User: A tyrosine at the end of a helix marks this site on an AlpA family transcriptional regulator from Azonexus. The binder is a nanobody, numbered sequentially along its chain.

Target: MVNKEKVLAEEEKLVARQRAEARRAIVHQLLEQFSRLPNEAHVRLPVVMALYACSAATVWRNVKTGAVPVPRKFGSRVTAWNVGELRASLAA

Starting binder: QVQLQESGGGLVQAGGSLRLSCVASGRTSSLFRMVWFRQAPGKERKFVAAIIGRILQYAESVKGRFTISRDNAKNTVHLQMNSLKPEDTAVYYCHSLDLRTFGSYWGKGTQVTVSS

Structure prediction before any mutation:
Amino acid sequence: MVNKEKVLAEEEKLVARQRAEARRAIVHQLLEQFSRLPNEAHVRLPVVMALYACSAATVWRNVKTGAVPVPRKFGSRVTAWNVGELRASLAA
Amino acid sequence: QVQLQESGGGLVQAGGSLRLSCVASGRTSSLFRMVWFRQAPGKERKFVAAIIGRILQYAESVKGRFTISRDNAKNTVHLQMNSLKPEDTAVYYCHSLDLRTFGSYWGKGTQVTVSS
């Protein structure tokens, strides 16, 4: 009789590995997109998280400390960062 | 064409300290993400610490003991390693990415050995 606990544990390990691979691919894709943008462009929070390799909470904390550039607000609902400002911040 | 060169490794007793340096040379103006990894014998390369812009990140196993810093005038990143433990024994590698080309650069590594 196959031990169901061992089978479930192996399935959980496989799913966890697949999710980690998917997350890395998404980050890689966001960074590739960023590398092609002109300095005048603006990007949303997911790209900023990929650039600084951190969570949304960490991005906002470091906007307050000055370590991440302050975004612009476009109307009441859209917050975005200037690409040129991000590049300057990352090179500093 | 970027070269990364680590230095500062050596043999030290547990509880001791070492300071690693990673010097970047060549076309370094667009490098970002200076990252330290380490690799113990027979194991996979593991993240240690990173400096990305002004944001510092550390693996949980080294928080409070290791400090990453950067000297932009010298294109150098440092890793100050205090309260060293035998499990910190590894080859330490410096890694960086180019912001424009997305090119990946690795140093040759420097050996750190912590005896008990």

Reply: Every structure and binding verdict here is a prediction from a modeled interface, not a measurement. Each mutant is compared with the parent sequence, the best design so far.

User: Does histidine in place of the binder's Arg54 weaken binding?

Reply: Yes, predicted binding is far weaker. This CDR2 arginine hydrogen-bonds to the target's Gly66 backbone and rests against Ala67. Histidine may lack the reach, and no reliable pose emerges.

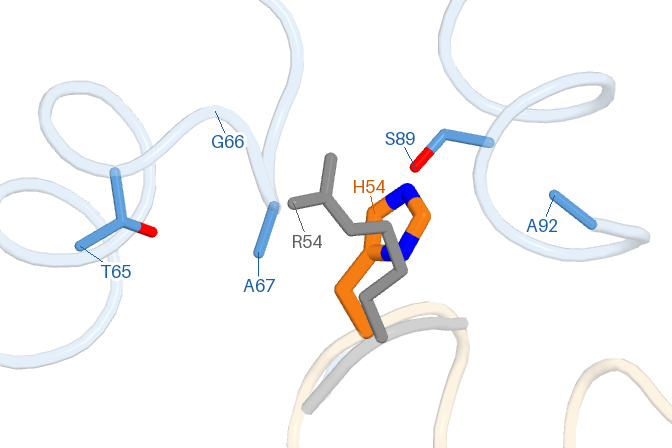
Histidine in place of Arg54, overlaid on the parent pose near target Gly66 and Ala67, with the old side chain gray, the new orange and the target blue. In every panel, a dashed line is a polar contact in that particular model; only those that persist from model to model count as bonds in the text.

User: Is phenylalanine in place of Arg54 predicted to strengthen or weaken binding?

Reply: To weaken it greatly, with no dependable pose. The ring could cover the target's Ala67 but cannot hydrogen-bond to Gly66, so bulk alone seems insufficient.

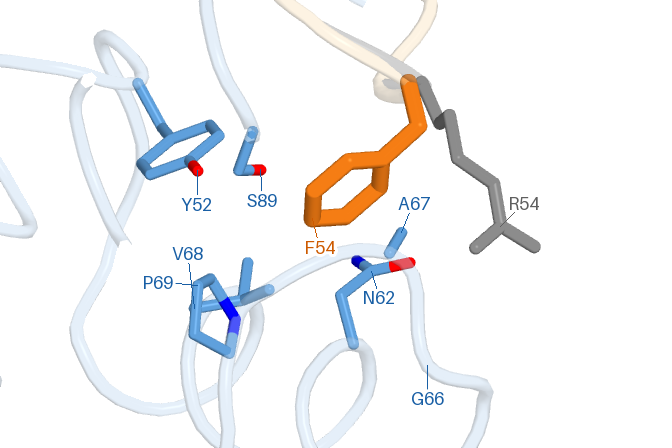
Phenylalanine in place of Arg54, overlaid on the parent pose near target Gly66 and Ala67.

User: I need to at least match the parent. Does leucine in place of Ser29, valine in place of Ile52 and asparagine in place of Ile55 clear that bar?

Reply: No, it is predicted to fall far short. Ser29 has no lasting contact, but both isoleucines lie against the target's Tyr52. Polar asparagine may suit that ring poorly, though the swaps are inseparable and the pose uncertain.

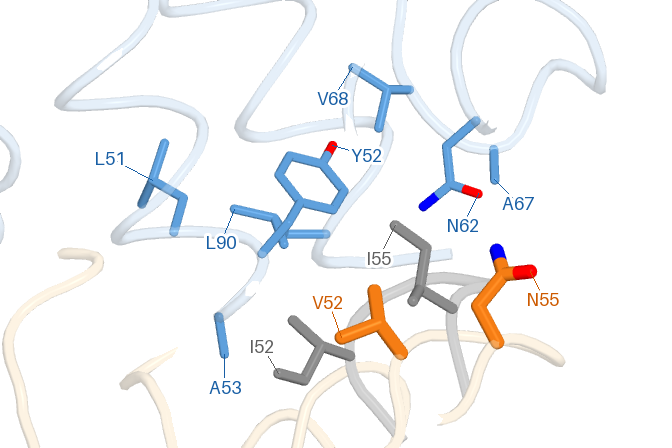
Asparagine in place of Ile55 and valine in place of Ile52, near target Tyr52 and Asn62.

User: Does leucine in place of Ile52, tyrosine in place of Ile55 and isoleucine in place of Phe102 reduce binding?

Reply: Yes, sharply in the prediction, leaving no credible pose. Tyrosine might crowd the target's Tyr52 and Asn62, where Ile55 fits. CDR3's Phe102 covers target His28, Leu31 and Glu32, so that patch could also be disturbed.

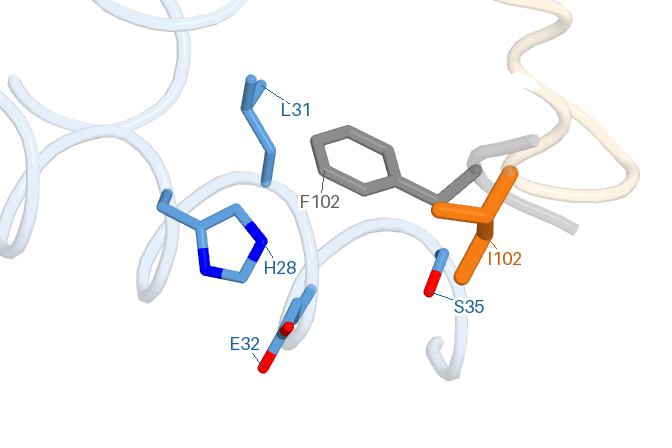
Isoleucine in place of Phe102, overlaid on the parent pose near target His28, Leu31 and Glu32.

User: True or false: with threonine in place of Phe32, valine in place of Ile52 and valine in place of Phe102, binding is less tight.

Reply: False; predicted binding is tighter, and this becomes the parent sequence. The smaller valines keep their predecessors' contacts. Thr32 lets go of the target's Leu90, but the binder's Leu31 picks up Leu90 and Arg87, and its Ser30 meets Ala91. Less bulk may let the loops settle, though no single swap earns the credit.

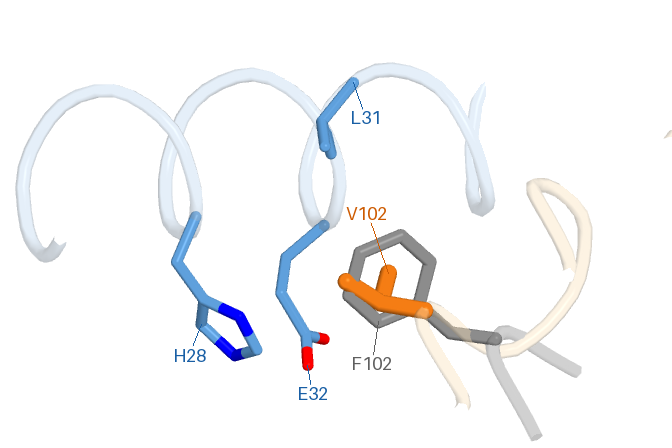
Valine in place of Phe102, beside target His28, Leu31 and Glu32.

User: Evaluate glutamine in place of Ser30, isoleucine in place of Leu97 and isoleucine in place of Val102.

Reply: It probably underperforms the parent. Ile97 meets the target's Leu31, while Ile102 adds Ser35 and a backbone hydrogen bond to His28. However, Gln30 only grazes Ala91, the binder's Leu31 leaves Arg87 and Leu90, and its Gln57 loses a bond to Tyr52's backbone. Those losses may outweigh the CDR3 gains.

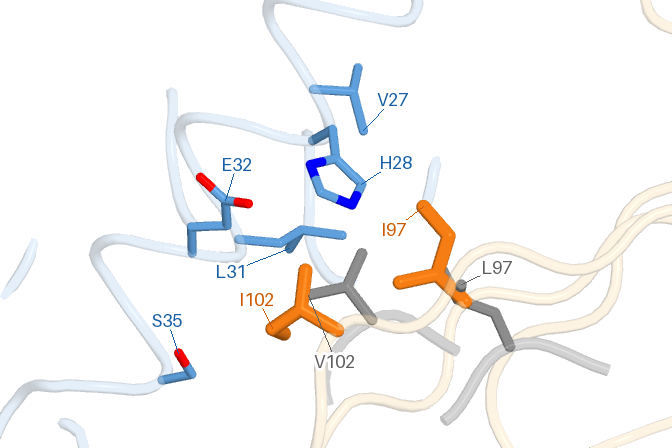
Isoleucines in place of Val102 and Leu97, near target His28, Leu31 and Ser35.

User: Does arginine in place of Ser30, arginine in place of Leu31 and glycine in place of Ile55 make a weaker binder?

Reply: Yes, a far weaker one is predicted, without a settled pose. The CDR1 arginines could be repelled by the target's Arg87, and glycine removes the side chain covering its Tyr52 and Asn62.

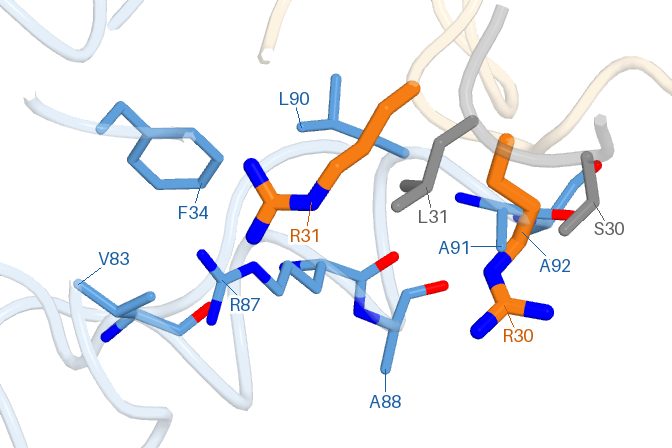
Arginines in place of Leu31 and Ser30, overlaid on the parent pose near target Arg87, Leu90 and Ala91.

User: Would leucine in place of Ile55 strengthen or weaken binding?

Reply: It is predicted to strengthen it and is carried forward. Leucine keeps the target's Tyr52 and Asn62 and also reaches Thr58. Being equally hydrophobic but branched farther out, it probably fits this surface better.

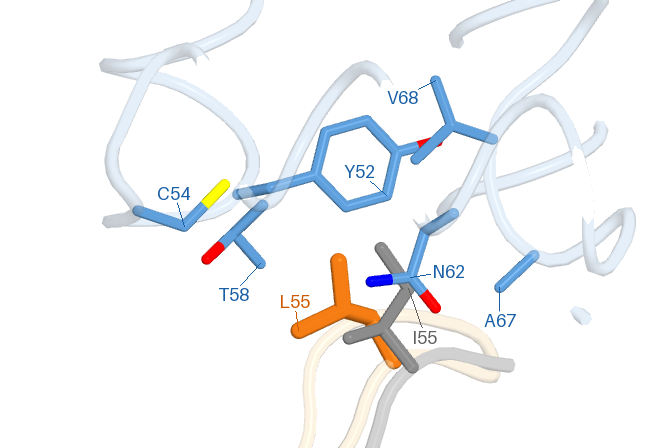
Leucine in place of Ile55, beside target Tyr52, Thr58 and Asn62.

User: Is arginine in place of Leu99 at least as good as the parent?

Reply: No, the prediction falls far short, with no trustworthy pose. This CDR3 leucine rests on the target's Leu90. Arginine would bring charge to a greasy contact near target Arg87, a plausible double penalty.

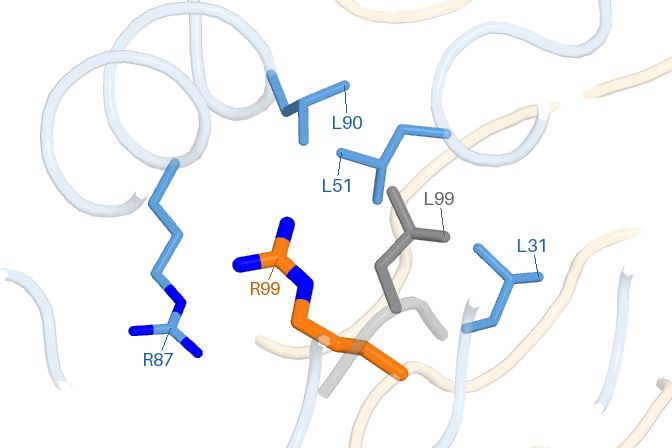
Arginine in place of Leu99, overlaid on the parent pose near target Arg87 and Leu90.

User: Does glutamine in place of Leu31, tryptophan in place of Arg54 and tryptophan in place of Gln57 reduce binding?

Reply: Yes, predicted binding drops steeply and the pose is unresolved. Glutamine makes a contact with target Leu90 polar, and Gln57's hydrogen bonds to the target's Tyr52 and Ala53 backbone are at risk. Replacing Arg54, already costly alone, could suffice.

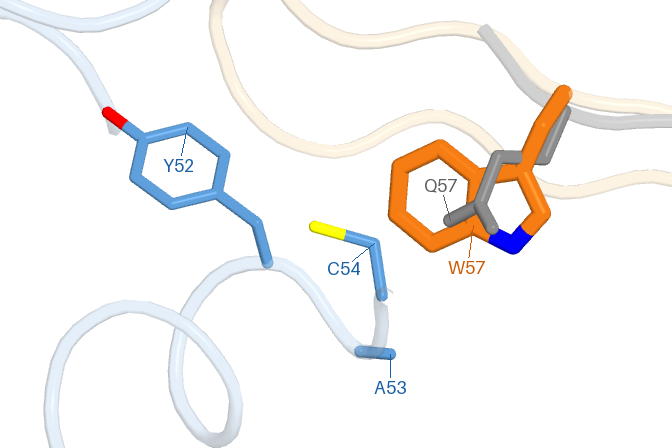
Tryptophan in place of Gln57, overlaid on the parent pose near target Tyr52, Ala53 and Cys54.

User: True or false: glycine in place of Arg33, tryptophan in place of Val52 and arginine in place of Leu99 loosen binding.

Reply: True, greatly so in the model, which finds no convincing pose. Glycine cannot make Arg33's hydrogen bond to the target's Ala50 backbone, and tryptophan may crowd its Tyr52. Since Arg99 is damaging alone, neither can be judged separately.

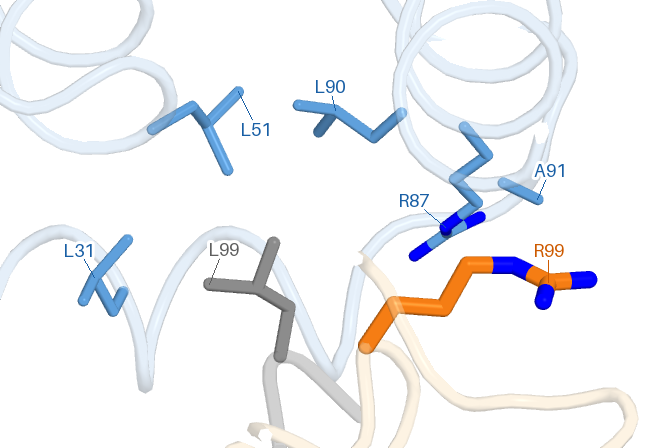
Arginine in place of Leu99, near target Leu31, Arg87 and Leu90.

User: Evaluate leucine in place of Val52, tyrosine in place of Gly53 and serine in place of Val102.

Reply: It probably underperforms by a wide margin, and its pose is doubtful. Leucine reshapes the contact with target Tyr52, tyrosine may not fit where glycine brushes Ser89 and Leu90, and serine offers target Leu31 little nonpolar surface.

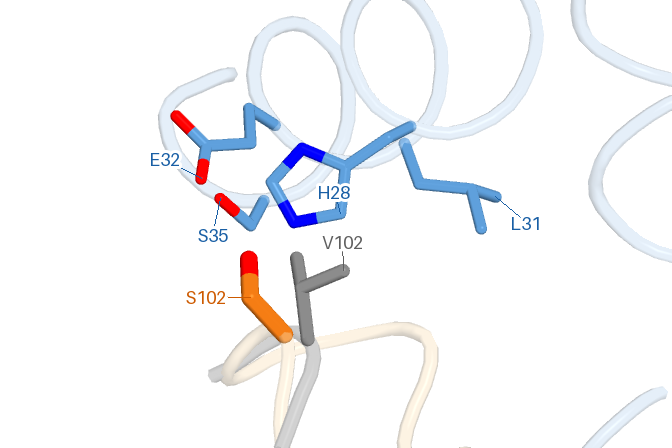
Serine in place of Val102, overlaid on the parent pose near target His28, Leu31 and Glu32.

User: Does threonine in place of Leu56 make a weaker binder?

Reply: No, predicted binding is about unchanged, and the parent stays. Neither side chain keeps contact with the target, which likely explains the indifference.

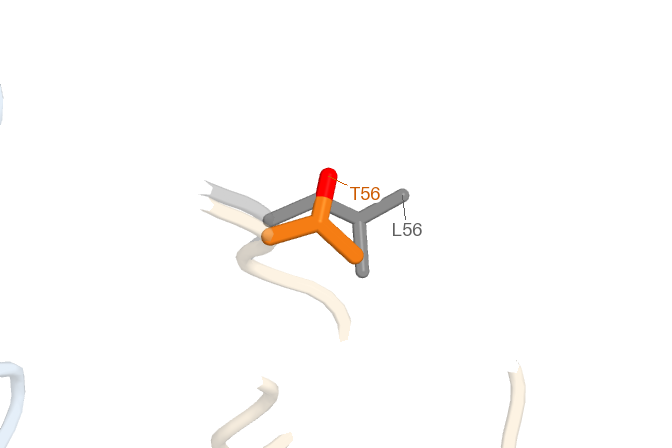
Threonine in place of Leu56, with no target residue close enough to show.

User: Does glutamate in place of Arg54 strengthen or weaken binding?

Reply: It is predicted to weaken it severely, with no stable pose. In this parent, arginine lies against the target's Ala67 and terminal Ala92. A shorter, negative side chain probably suits the nearby backbone oxygens poorly.

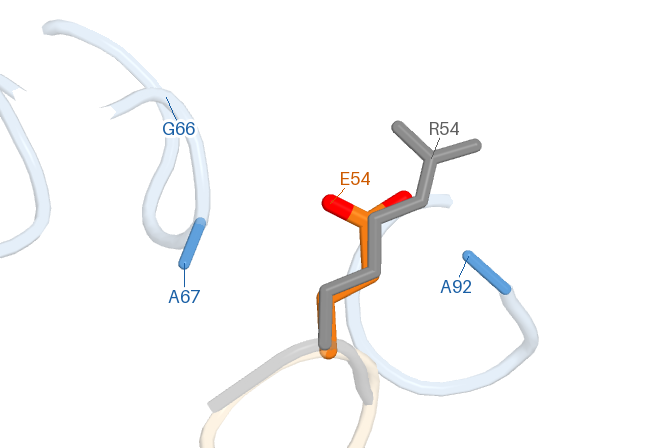
Glutamate in place of Arg54, overlaid on the parent pose near target Gly66, Ala67 and Ala92.

User: Does asparagine in place of Gln57 at least match the parent?

Reply: Yes, it is predicted to surpass it and becomes the parent. The shorter amide drops the bond to the target's Tyr52 backbone, keeps the one to Ala53 and meets Cys54. The binder's Leu55 also gains Cys54, Arg33 bonds to Leu51's backbone, and Thr32 reaches Leu90 as the binder's Leu31 withdraws. The shorter reach may allow closer seating.

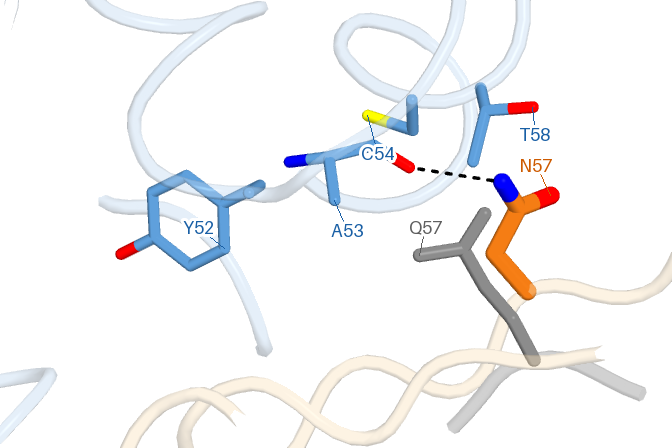
Asparagine in place of Gln57, beside target Tyr52, Ala53 and Cys54.

User: Does alanine in place of Gly53, valine in place of Leu55 and aspartate in place of Asn57 reduce binding?

Reply: No, predicted binding increases, and all are kept. Alanine rests on the target's Leu90, which glycine only skims. Valine trades Thr58 for Ala67. Aspartate gives up target Ala53 but hydrogen-bonds to Thr58 and the Ser55 backbone, which suits a carboxylate at a helix's start. The framework's Phe37 also meets target Arg24, and its Glu44 meets Arg17 and Ala20. Individual contributions remain unresolved.

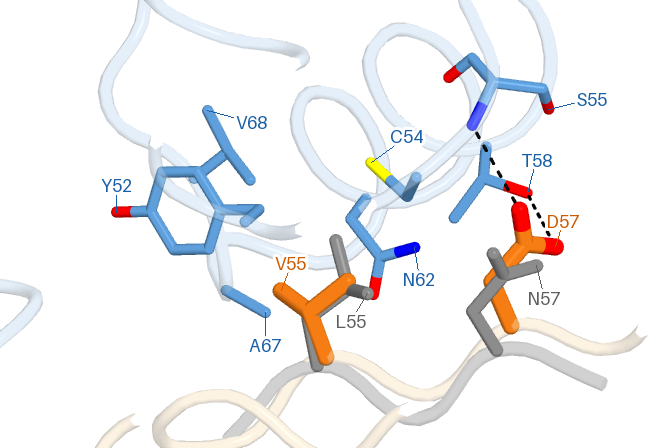
Valine in place of Leu55 and aspartate in place of Asn57, near target Tyr52, Cys54, Ser55 and Thr58.

User: Which design is best overall, and what does this target want?

Reply: That last mutant, predicted to bind far better than the start, with a confidently modeled interface: QVQLQESGGGLVQAGGSLRLSCVASGRTSSLTRMVWFRQAPGKERKFVAAIVARVLDYAESVKGRFTISRDNAKNTVHLQMNSLKPEDTAVYYCHSLDLRTVGSYWGKGTQVTVSS

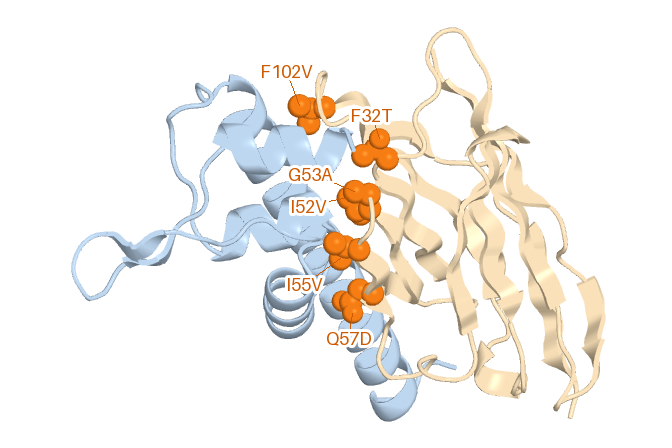
The final complex, with the target pale blue, the binder pale orange and changed side chains as orange spheres.

The predictions favor compact hydrophobic side chains at binder positions 52 and 55 against the target's Tyr52, and at 102 against its His28, Leu31 and Glu32. They favor a short hydrogen-bonding residue at 57, with aspartate facing target Ser55 and Thr58 in the best design. Thr32, Ala53 and Leu99 gather around target Leu90, while Arg33 bonds to the Ala50 and Leu51 backbone.

They also favor keeping the binder's Arg54 and avoiding arginine at 99. Large aromatics in CDR2, positive charge near target Arg87, and polar residues or glycine at 55 look unfavorable too, though much of that evidence comes from combined swaps.